# Reshaping a minibinder against a carboxypeptidase regulatory-like domain

A site that mixes nonpolar side chains, charged groups and exposed loop backbone poses a chemical problem: a binder must cover the greasy parts without cutting polar groups off from water and leaving them unpaired. Here that site belonged to a carboxypeptidase regulatory-like domain-containing protein from Planctomycetaceae. All structures and effects on binding described below came from computation, not from experiment.

Target sequence: MTFNIRLAGLALVVLTWHGCGKATESNWLSTHPARGQVKINGVPACGAIVRLYPVNPQAEDRSPVVPTGHVKADGSFELTTYSTGDGSPAGDYRVTLEWPDPQVNASRGAMPEDPPDRLKSRFLKPERSTLKVLIAAGKNELEPIVLDKVEILAGSSLK

Starting minibinder, 69 residues: DRERLERYYRRFLDFFRRAGLEYLAARLERAYPFFRNLRQLKRYIYRMMRRGGLSPEQYEQMRRKFMDD

The starting design had no reliably modelled position on the target and served as the first running best. Each step applied one or more swaps to the running best and was compared with it.

## Step 1: L24T, R27W, F34W, Q40F

Three swaps in the binder's helix 2 and one in helix 3 were together expected to hurt binding. They added considerable aromatic bulk, but neither version docked convincingly, so no contacts explained the decline. The swaps were dropped.

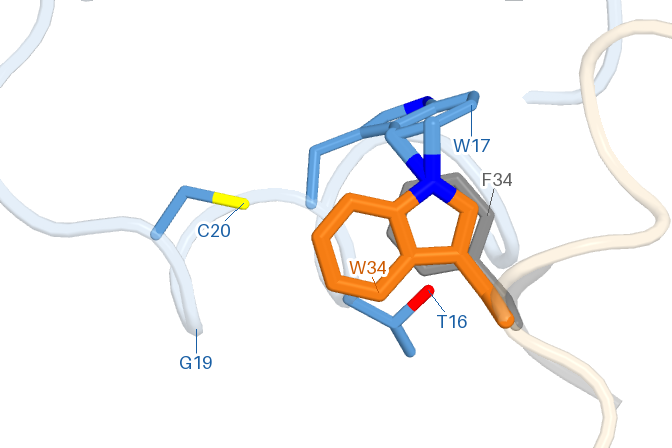
F34W near target T16, W17, G19 and C20, with the old binder overlaid on the new pose (old side chain gray, new orange, target residues blue). Here and below, any dashes link polar atoms that lie close in one sampled model; the discussion ignores those that don't recur across predictions.

## Step 2: Y44Q

Replacing this helix 3 tyrosine with glutamine was expected to hurt. An aromatic ring gave way to a flexible amide, the binder's placement stayed uncertain, and the start remained the running best.

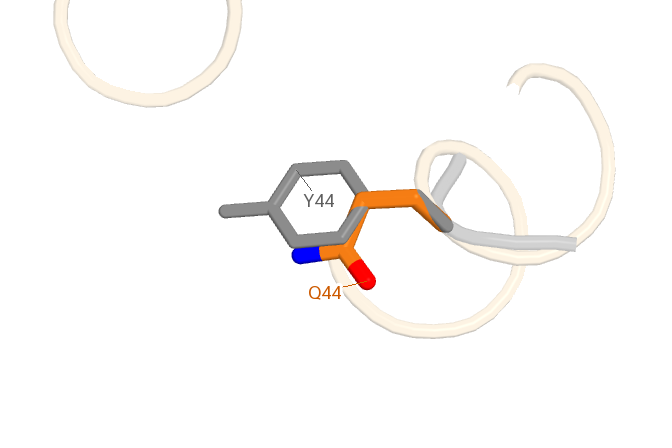
Y44Q, with the old binder overlaid on the new pose and no target residue near enough to draw.

## Step 3: Y23L

Leucine at this helix 2 position was expected to hurt and was discarded. It kept the position hydrophobic while removing the ring and hydroxyl, but there was no dependable interface in which to judge either loss.

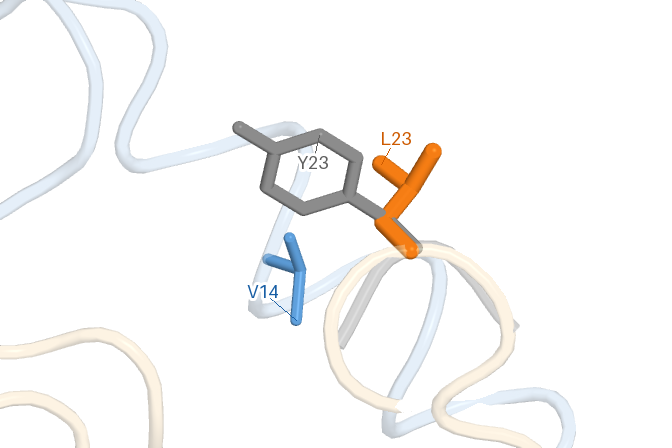
Y23L near target V14, with the old binder overlaid on the new pose.

## Step 4: R47M

This helix 3 swap was expected to make little difference. Where the arginine had no trustworthy placement, the uncharged methionine lay against target E113 and D114. It could offer those acids no complementary charge, which may have limited the value of the contact. R47 was retained.

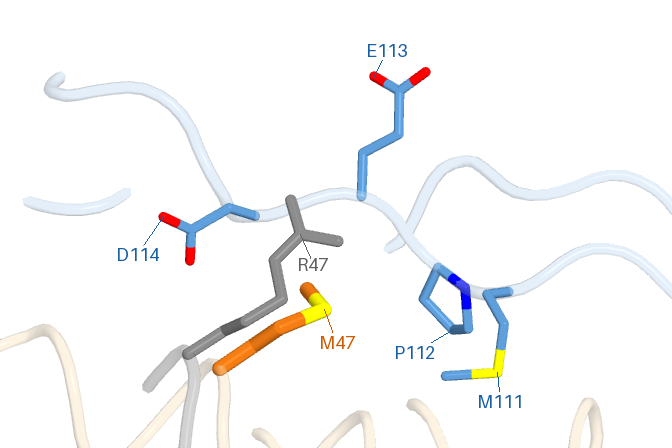
R47M beside target M111, P112, E113 and D114.

## Step 5: F34Y, F35R

These swaps, at the end of helix 2 and in the following loop, were expected to hurt. Both made a phenylalanine position more polar, though the docking was too uncertain to supply a reason. Neither was kept.

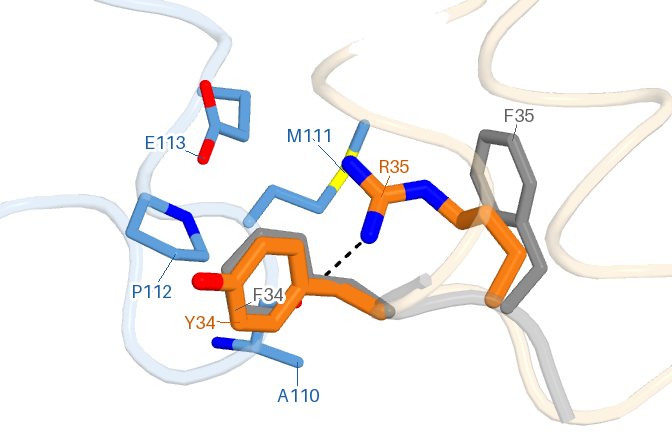
F34Y and F35R near target A110, M111, P112 and E113, with the old binder overlaid on the new pose.

## Step 6: R51Y, S55L

The pair was expected to hurt and was set aside. Helix 3 lost a positive charge and the next loop traded a hydroxyl for a hydrophobic side chain, with no credible binding mode before or after.

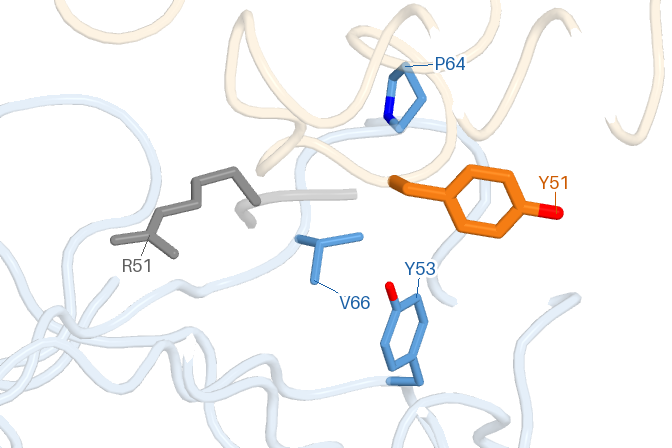
R51Y near target Y53, P64 and V66, with the old binder overlaid on the new pose.

## Step 7: Y44D

Aspartate at this helix 3 position was expected to hurt, so the tyrosine stayed. Like glutamine in step 2, it replaced a ring with a smaller polar group. That suggested a preference for aromatic or nonpolar bulk, although no reliable contacts backed the inference.

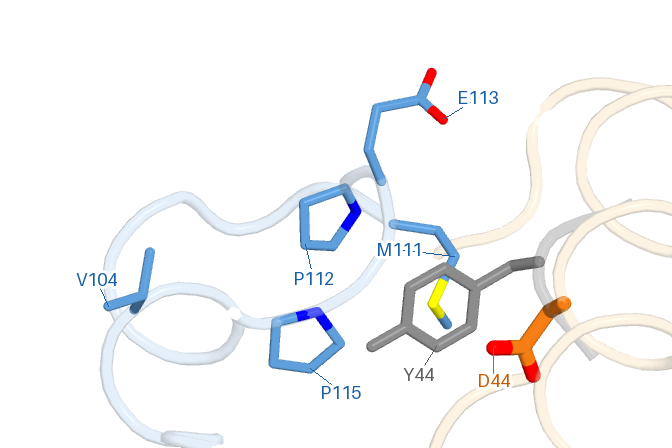
Y44D near target V104, M111, P112, E113 and P115.

## Step 8: Y23M, R27M, R30L, F34L

Together, these helix 2 swaps were expected to hurt. They lined one face of the helix with aliphatic side chains, yet the binder found no well-defined seat. The set was dropped without revealing which member mattered.

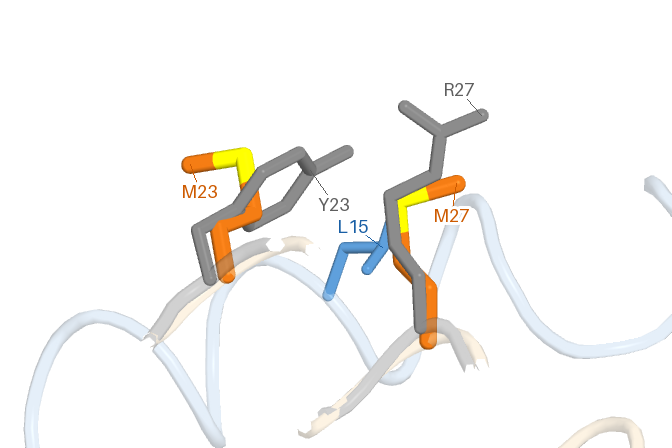
Y23M and R27M near target L15, with the old binder overlaid on the new pose.

## Step 9: R30Q, R43W, R47F

Replacing three arginines across helices 2 and 3 was expected to hurt. The binder shed positive charge and gained aromatic surface, but its position remained unresolved, as did the cause. The start was still the running best.

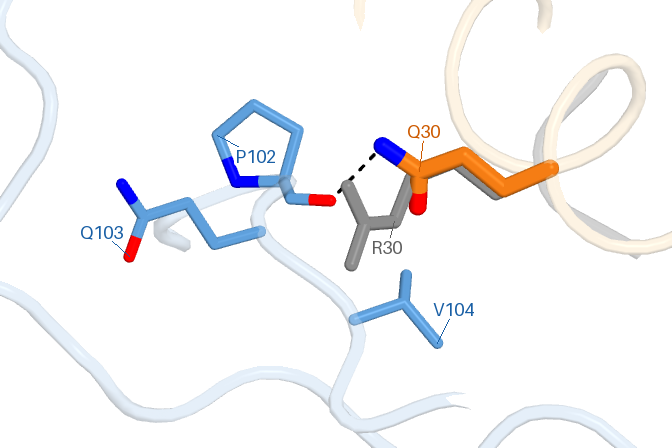
R30Q near target P102, Q103 and V104, with the old binder overlaid on the new pose.

## Step 10: R30K, G53Y

This pair was expected to help greatly and became the running best. A previously unplaced binder now had a defined interface. In helix 2, K30 rested against target V104. In the loop after helix 3, Y53 leaned on target I49 and hydrogen-bonded to target E98, while its backbone bonded to target H70.

Tyrosine suited these strand residues, offering a ring for the isoleucine and a hydroxyl for the carboxylate, neither of which glycine could supply. It was the more plausible contributor, but the swaps were not tested separately.

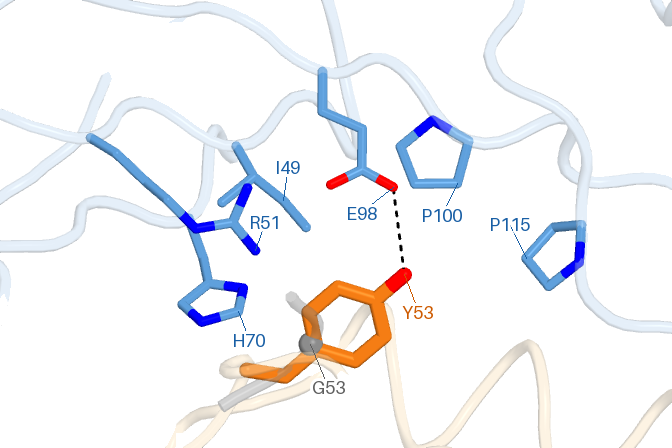
G53Y among target I49, R51, H70, E98, P100 and P115.

## Step 11: L24S, A31N, E57K

The three swaps were expected to hurt badly and were rejected. In helix 2, L24 had only grazed target H70, while A31 had nestled against target V104 and P112. In helix 4, E57 had touched and hydrogen-bonded to target S83. Afterwards the binder could no longer be placed reliably. A larger, polar asparagine may have fitted poorly into the alanine's nonpolar niche, though any of the swaps could have contributed.

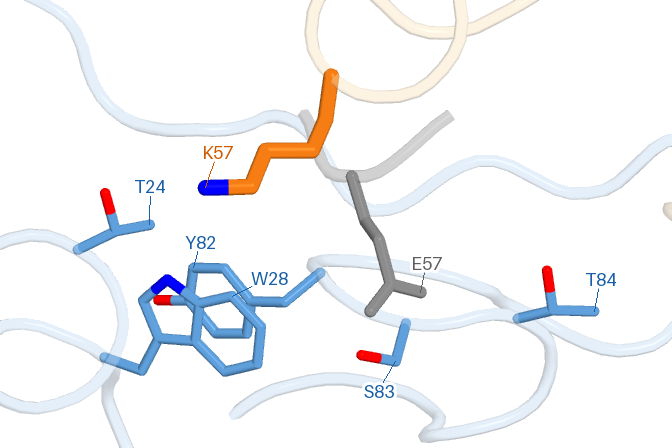
E57K near target T24, W28, Y82, S83 and T84, with the variant overlaid on the earlier pose.

## Step 12: F34S, F35L, R36E, R43E

This set was expected to hurt severely, and the running best stood. Binder F34 had covered target V104, A106 and P112, and F35 had also met P112. R36, in the loop, had touched target G109, and R43, in helix 3, target M111. The variant lost its defined docking. Stripping aromatic cover from a largely nonpolar stretch was a plausible cause, but could not be separated from the two charge reversals.

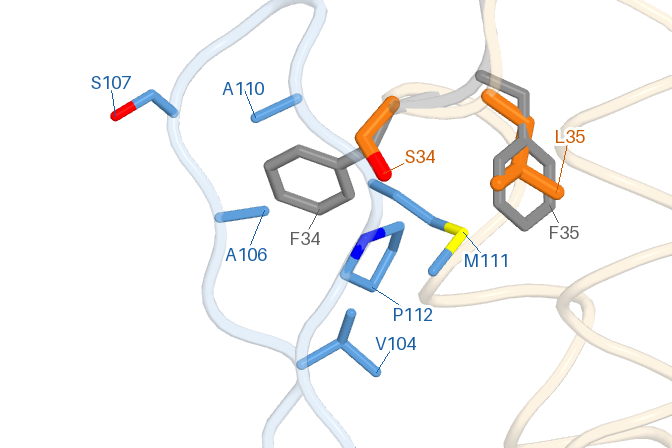
F34S and F35L near target V104, A106, M111 and P112, with the variant overlaid on the earlier pose.

## Step 13: Y23N, Y53N, S55H

These swaps were expected to hurt heavily and were not adopted. Binder Y23 had lain against target G47 and P102 and hydrogen-bonded to the backbone of target P100. Binder Y53 had engaged target I49, H70 and E98, and S55 had bonded to the backbone of target Y82. No dependable pose survived. Asparagine could still form hydrogen bonds but lacked tyrosine's reach and broad face, so losing either ring might have mattered, as might the bulkier histidine.

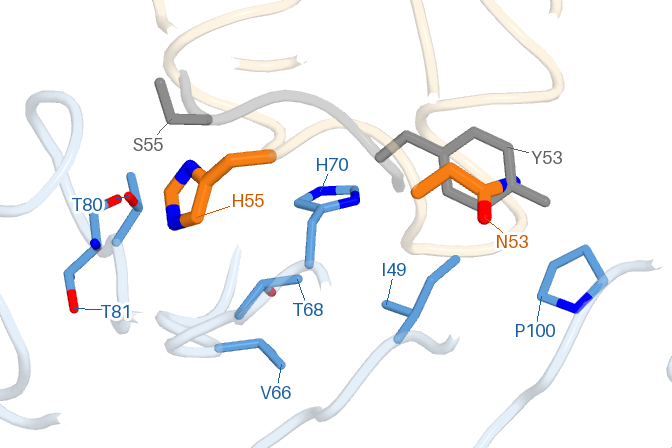
Y53N and S55H near target I49, V66, H70, T80 and P100.

## Step 14: Y23S, R27M, K30A

This helix 2 trio was expected to help and gave a new running best, with a shifted pose. S23 gave up the tyrosine's contacts with target P100 and P102, instead bonding to the backbone of target G47 and touching G47 and I49. R27 had bonded to the backbone of target D101 and touched P115, whereas M27 lay across P100, P102 and P115. Position 30 moved from target V104 to P102.

Elsewhere, binder E22 reached target K72, and F34 traded target V104 for G109 and A110. F35 lost target P112, and R36 lost G109.

Smaller side chains may have let the methionine settle among the nonpolar proline rings. Y23 was evidently dispensable in this combination. R27M had also been part of the unfavorable step 8, so any benefit probably depended on its surroundings.

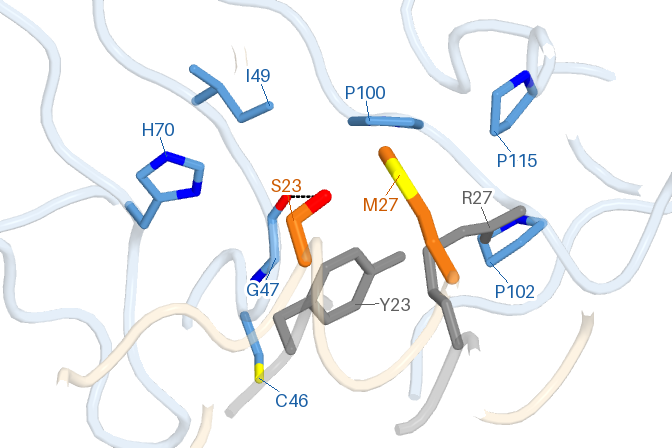
R27M and Y23S among target G47, I49, H70, P100, P102 and P115.

## Step 15: E22K, R51L

A large penalty came with this pair, which was expected to hurt and was dropped. Binder E22, in helix 2, had sat against target K72, and binder R51, in helix 3, had hydrogen-bonded to the backbone of target E113. The variant had no credible placement. Lysine could have repelled K72, and leucine's side chain could not donate a hydrogen bond, so either swap offered an explanation.

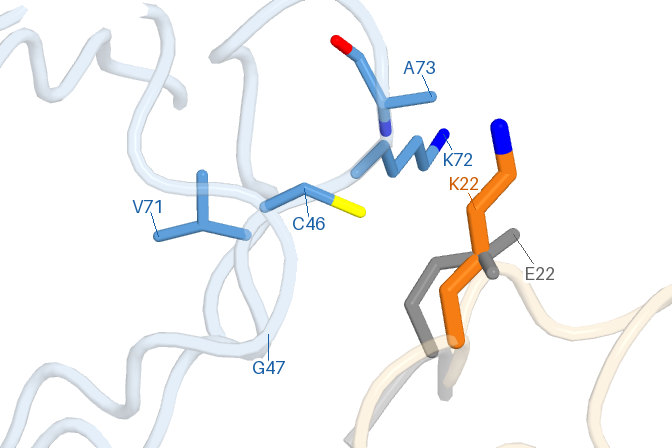
E22K near target C46, G47, V71, K72 and A73, with the variant overlaid on the earlier pose.

## Step 16: L24S

On its own, this helix 2 swap was expected to help, and it entered the running best. Leucine had pressed against target H70, which serine only brushed. Neighboring S23 now touched H70 and bonded to it through the backbone. Binder R47 gained a hydrogen bond to the backbone of target P112, while Y44 lost its bond there and its packing with M111 and E113. The smaller residue probably let the start of helix 2 approach the target strand more closely.

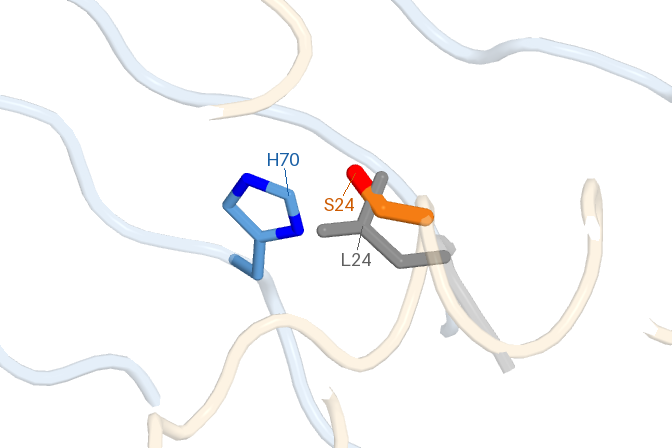
L24S beside target H70.

## Step 17: M27A, R47Y

These two swaps were expected to hurt sharply and were discarded. In helix 2, M27 had rested on target P115. In helix 3, R47 had bonded to the backbone of target P112 and formed a salt bridge with D114. Afterwards the docking was uncertain. Alanine was probably too short to reach the proline, and tyrosine could not replace the charge pair, but their shares of the loss were unknown.

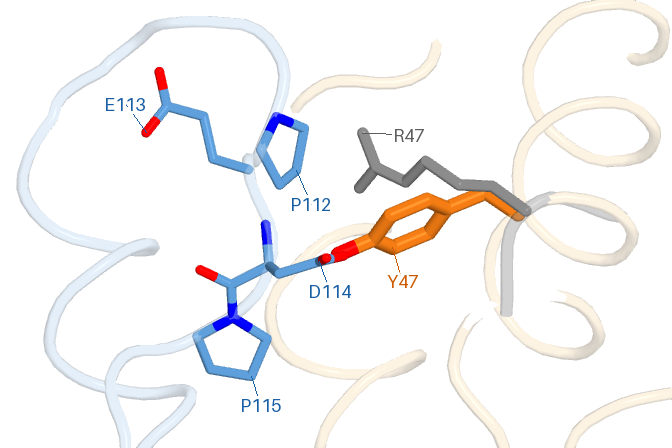
R47Y near target P112, E113, D114 and P115, with the variant overlaid on the earlier pose.

## Step 18: E57K

This charge reversal in helix 4 was expected to leave binding about the same and was not kept. Glutamate had skimmed target Y82, whereas lysine lay against target W28, and binder Y44 regained target M111. Lysine can pair well with an aromatic face, but the added contacts brought no clear predicted gain.

With L24S favorable alone and E57K neutral, A31N became the leading suspect for step 11, although those tests used later backgrounds.

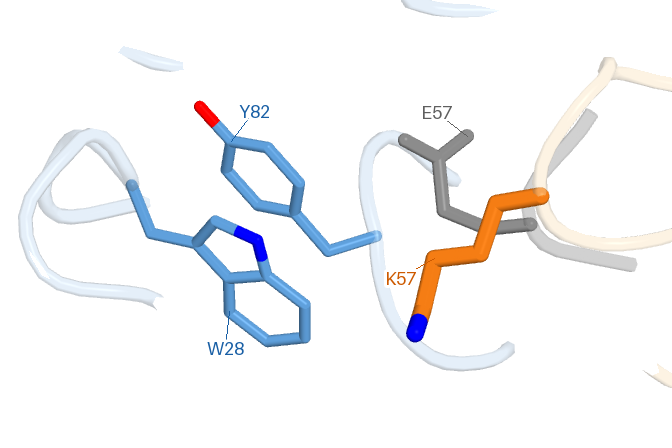
E57K near target W28 and Y82.

## Step 19: G20Q, A26L, Y44F, E57K

All four together were expected to help, and they were carried forward. In the loop before helix 2, G20 had just reached target H70, while Q20 touched target E78 and T84 and hydrogen-bonded to E78. In helix 2, L26 added faint contact with target C46 and G47 to the alanine's faint contact with P102. In helix 3, Y44 had hardly met target P112, but F44 lay against M111 and E113. K57 again left target Y82 for W28.

Binder E22 also gained target C46 and V71. Binder R51 recovered its bond to the backbone of target E113, and R47 lost its bond to P112. The glutamine's amide suited the acid, and the phenylalanine's ring suited the methionine, but neither was shown to account for the gain.

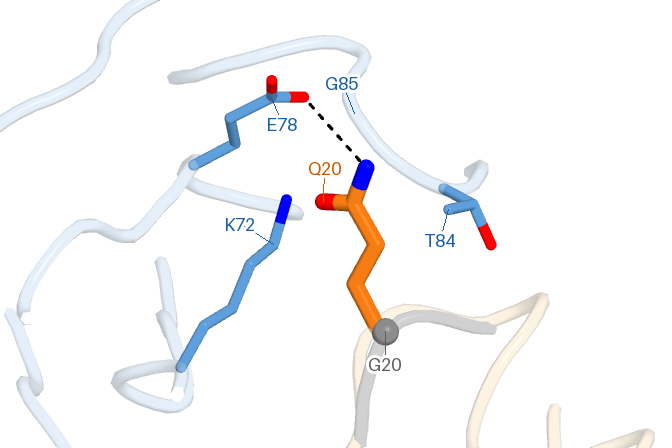
G20Q near target K72, E78, T84 and G85.

## What this target wants from a binder

The design from step 19 was the best overall. It had a confidently modelled interface and was predicted to bind far better than the start, carrying G20Q, Y23S, L24S, A26L, R27M, R30A, Y44F, G53Y and E57K.

Final sequence: DRERLERYYRRFLDFFRRAQLESSALMLEAAYPFFRNLRQLKRFIYRMMRRGYLSPKQYEQMRRKFMDD

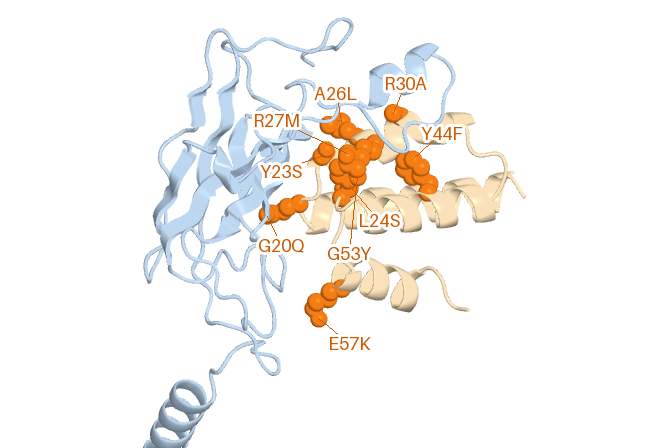
The final complex, with the target pale blue, the binder pale orange and side chains that differ from the start as orange spheres.

Along the target's strands, the predictions favored a tyrosine at binder position 53, against target I49, E98 and P100, and small serines at 23 and 24 near target G47 and H70. Binder E22 beside target K72 and Q20 bonded to target E78 extended this region.

Over the target's proline-rich stretch, they favored nonpolar side chains: methionine at 27 across P100, P102 and P115, alanines at 30 and 31, and phenylalanines at 34, 35 and 44 around target M111 and P112. At the adjoining acids, they favored arginines at binder positions 47 and 51, which ended in salt bridges with target E113 and D114, respectively.

The predictions argued against leucine's bulk at 24 and small polar residues at 44. Less certainly, because the swaps came in groups, they argued against asparagine at 31, positive charge at 22, shortening M27, or removing the rings at 34, 35 and 53 or the arginines from the final salt bridges.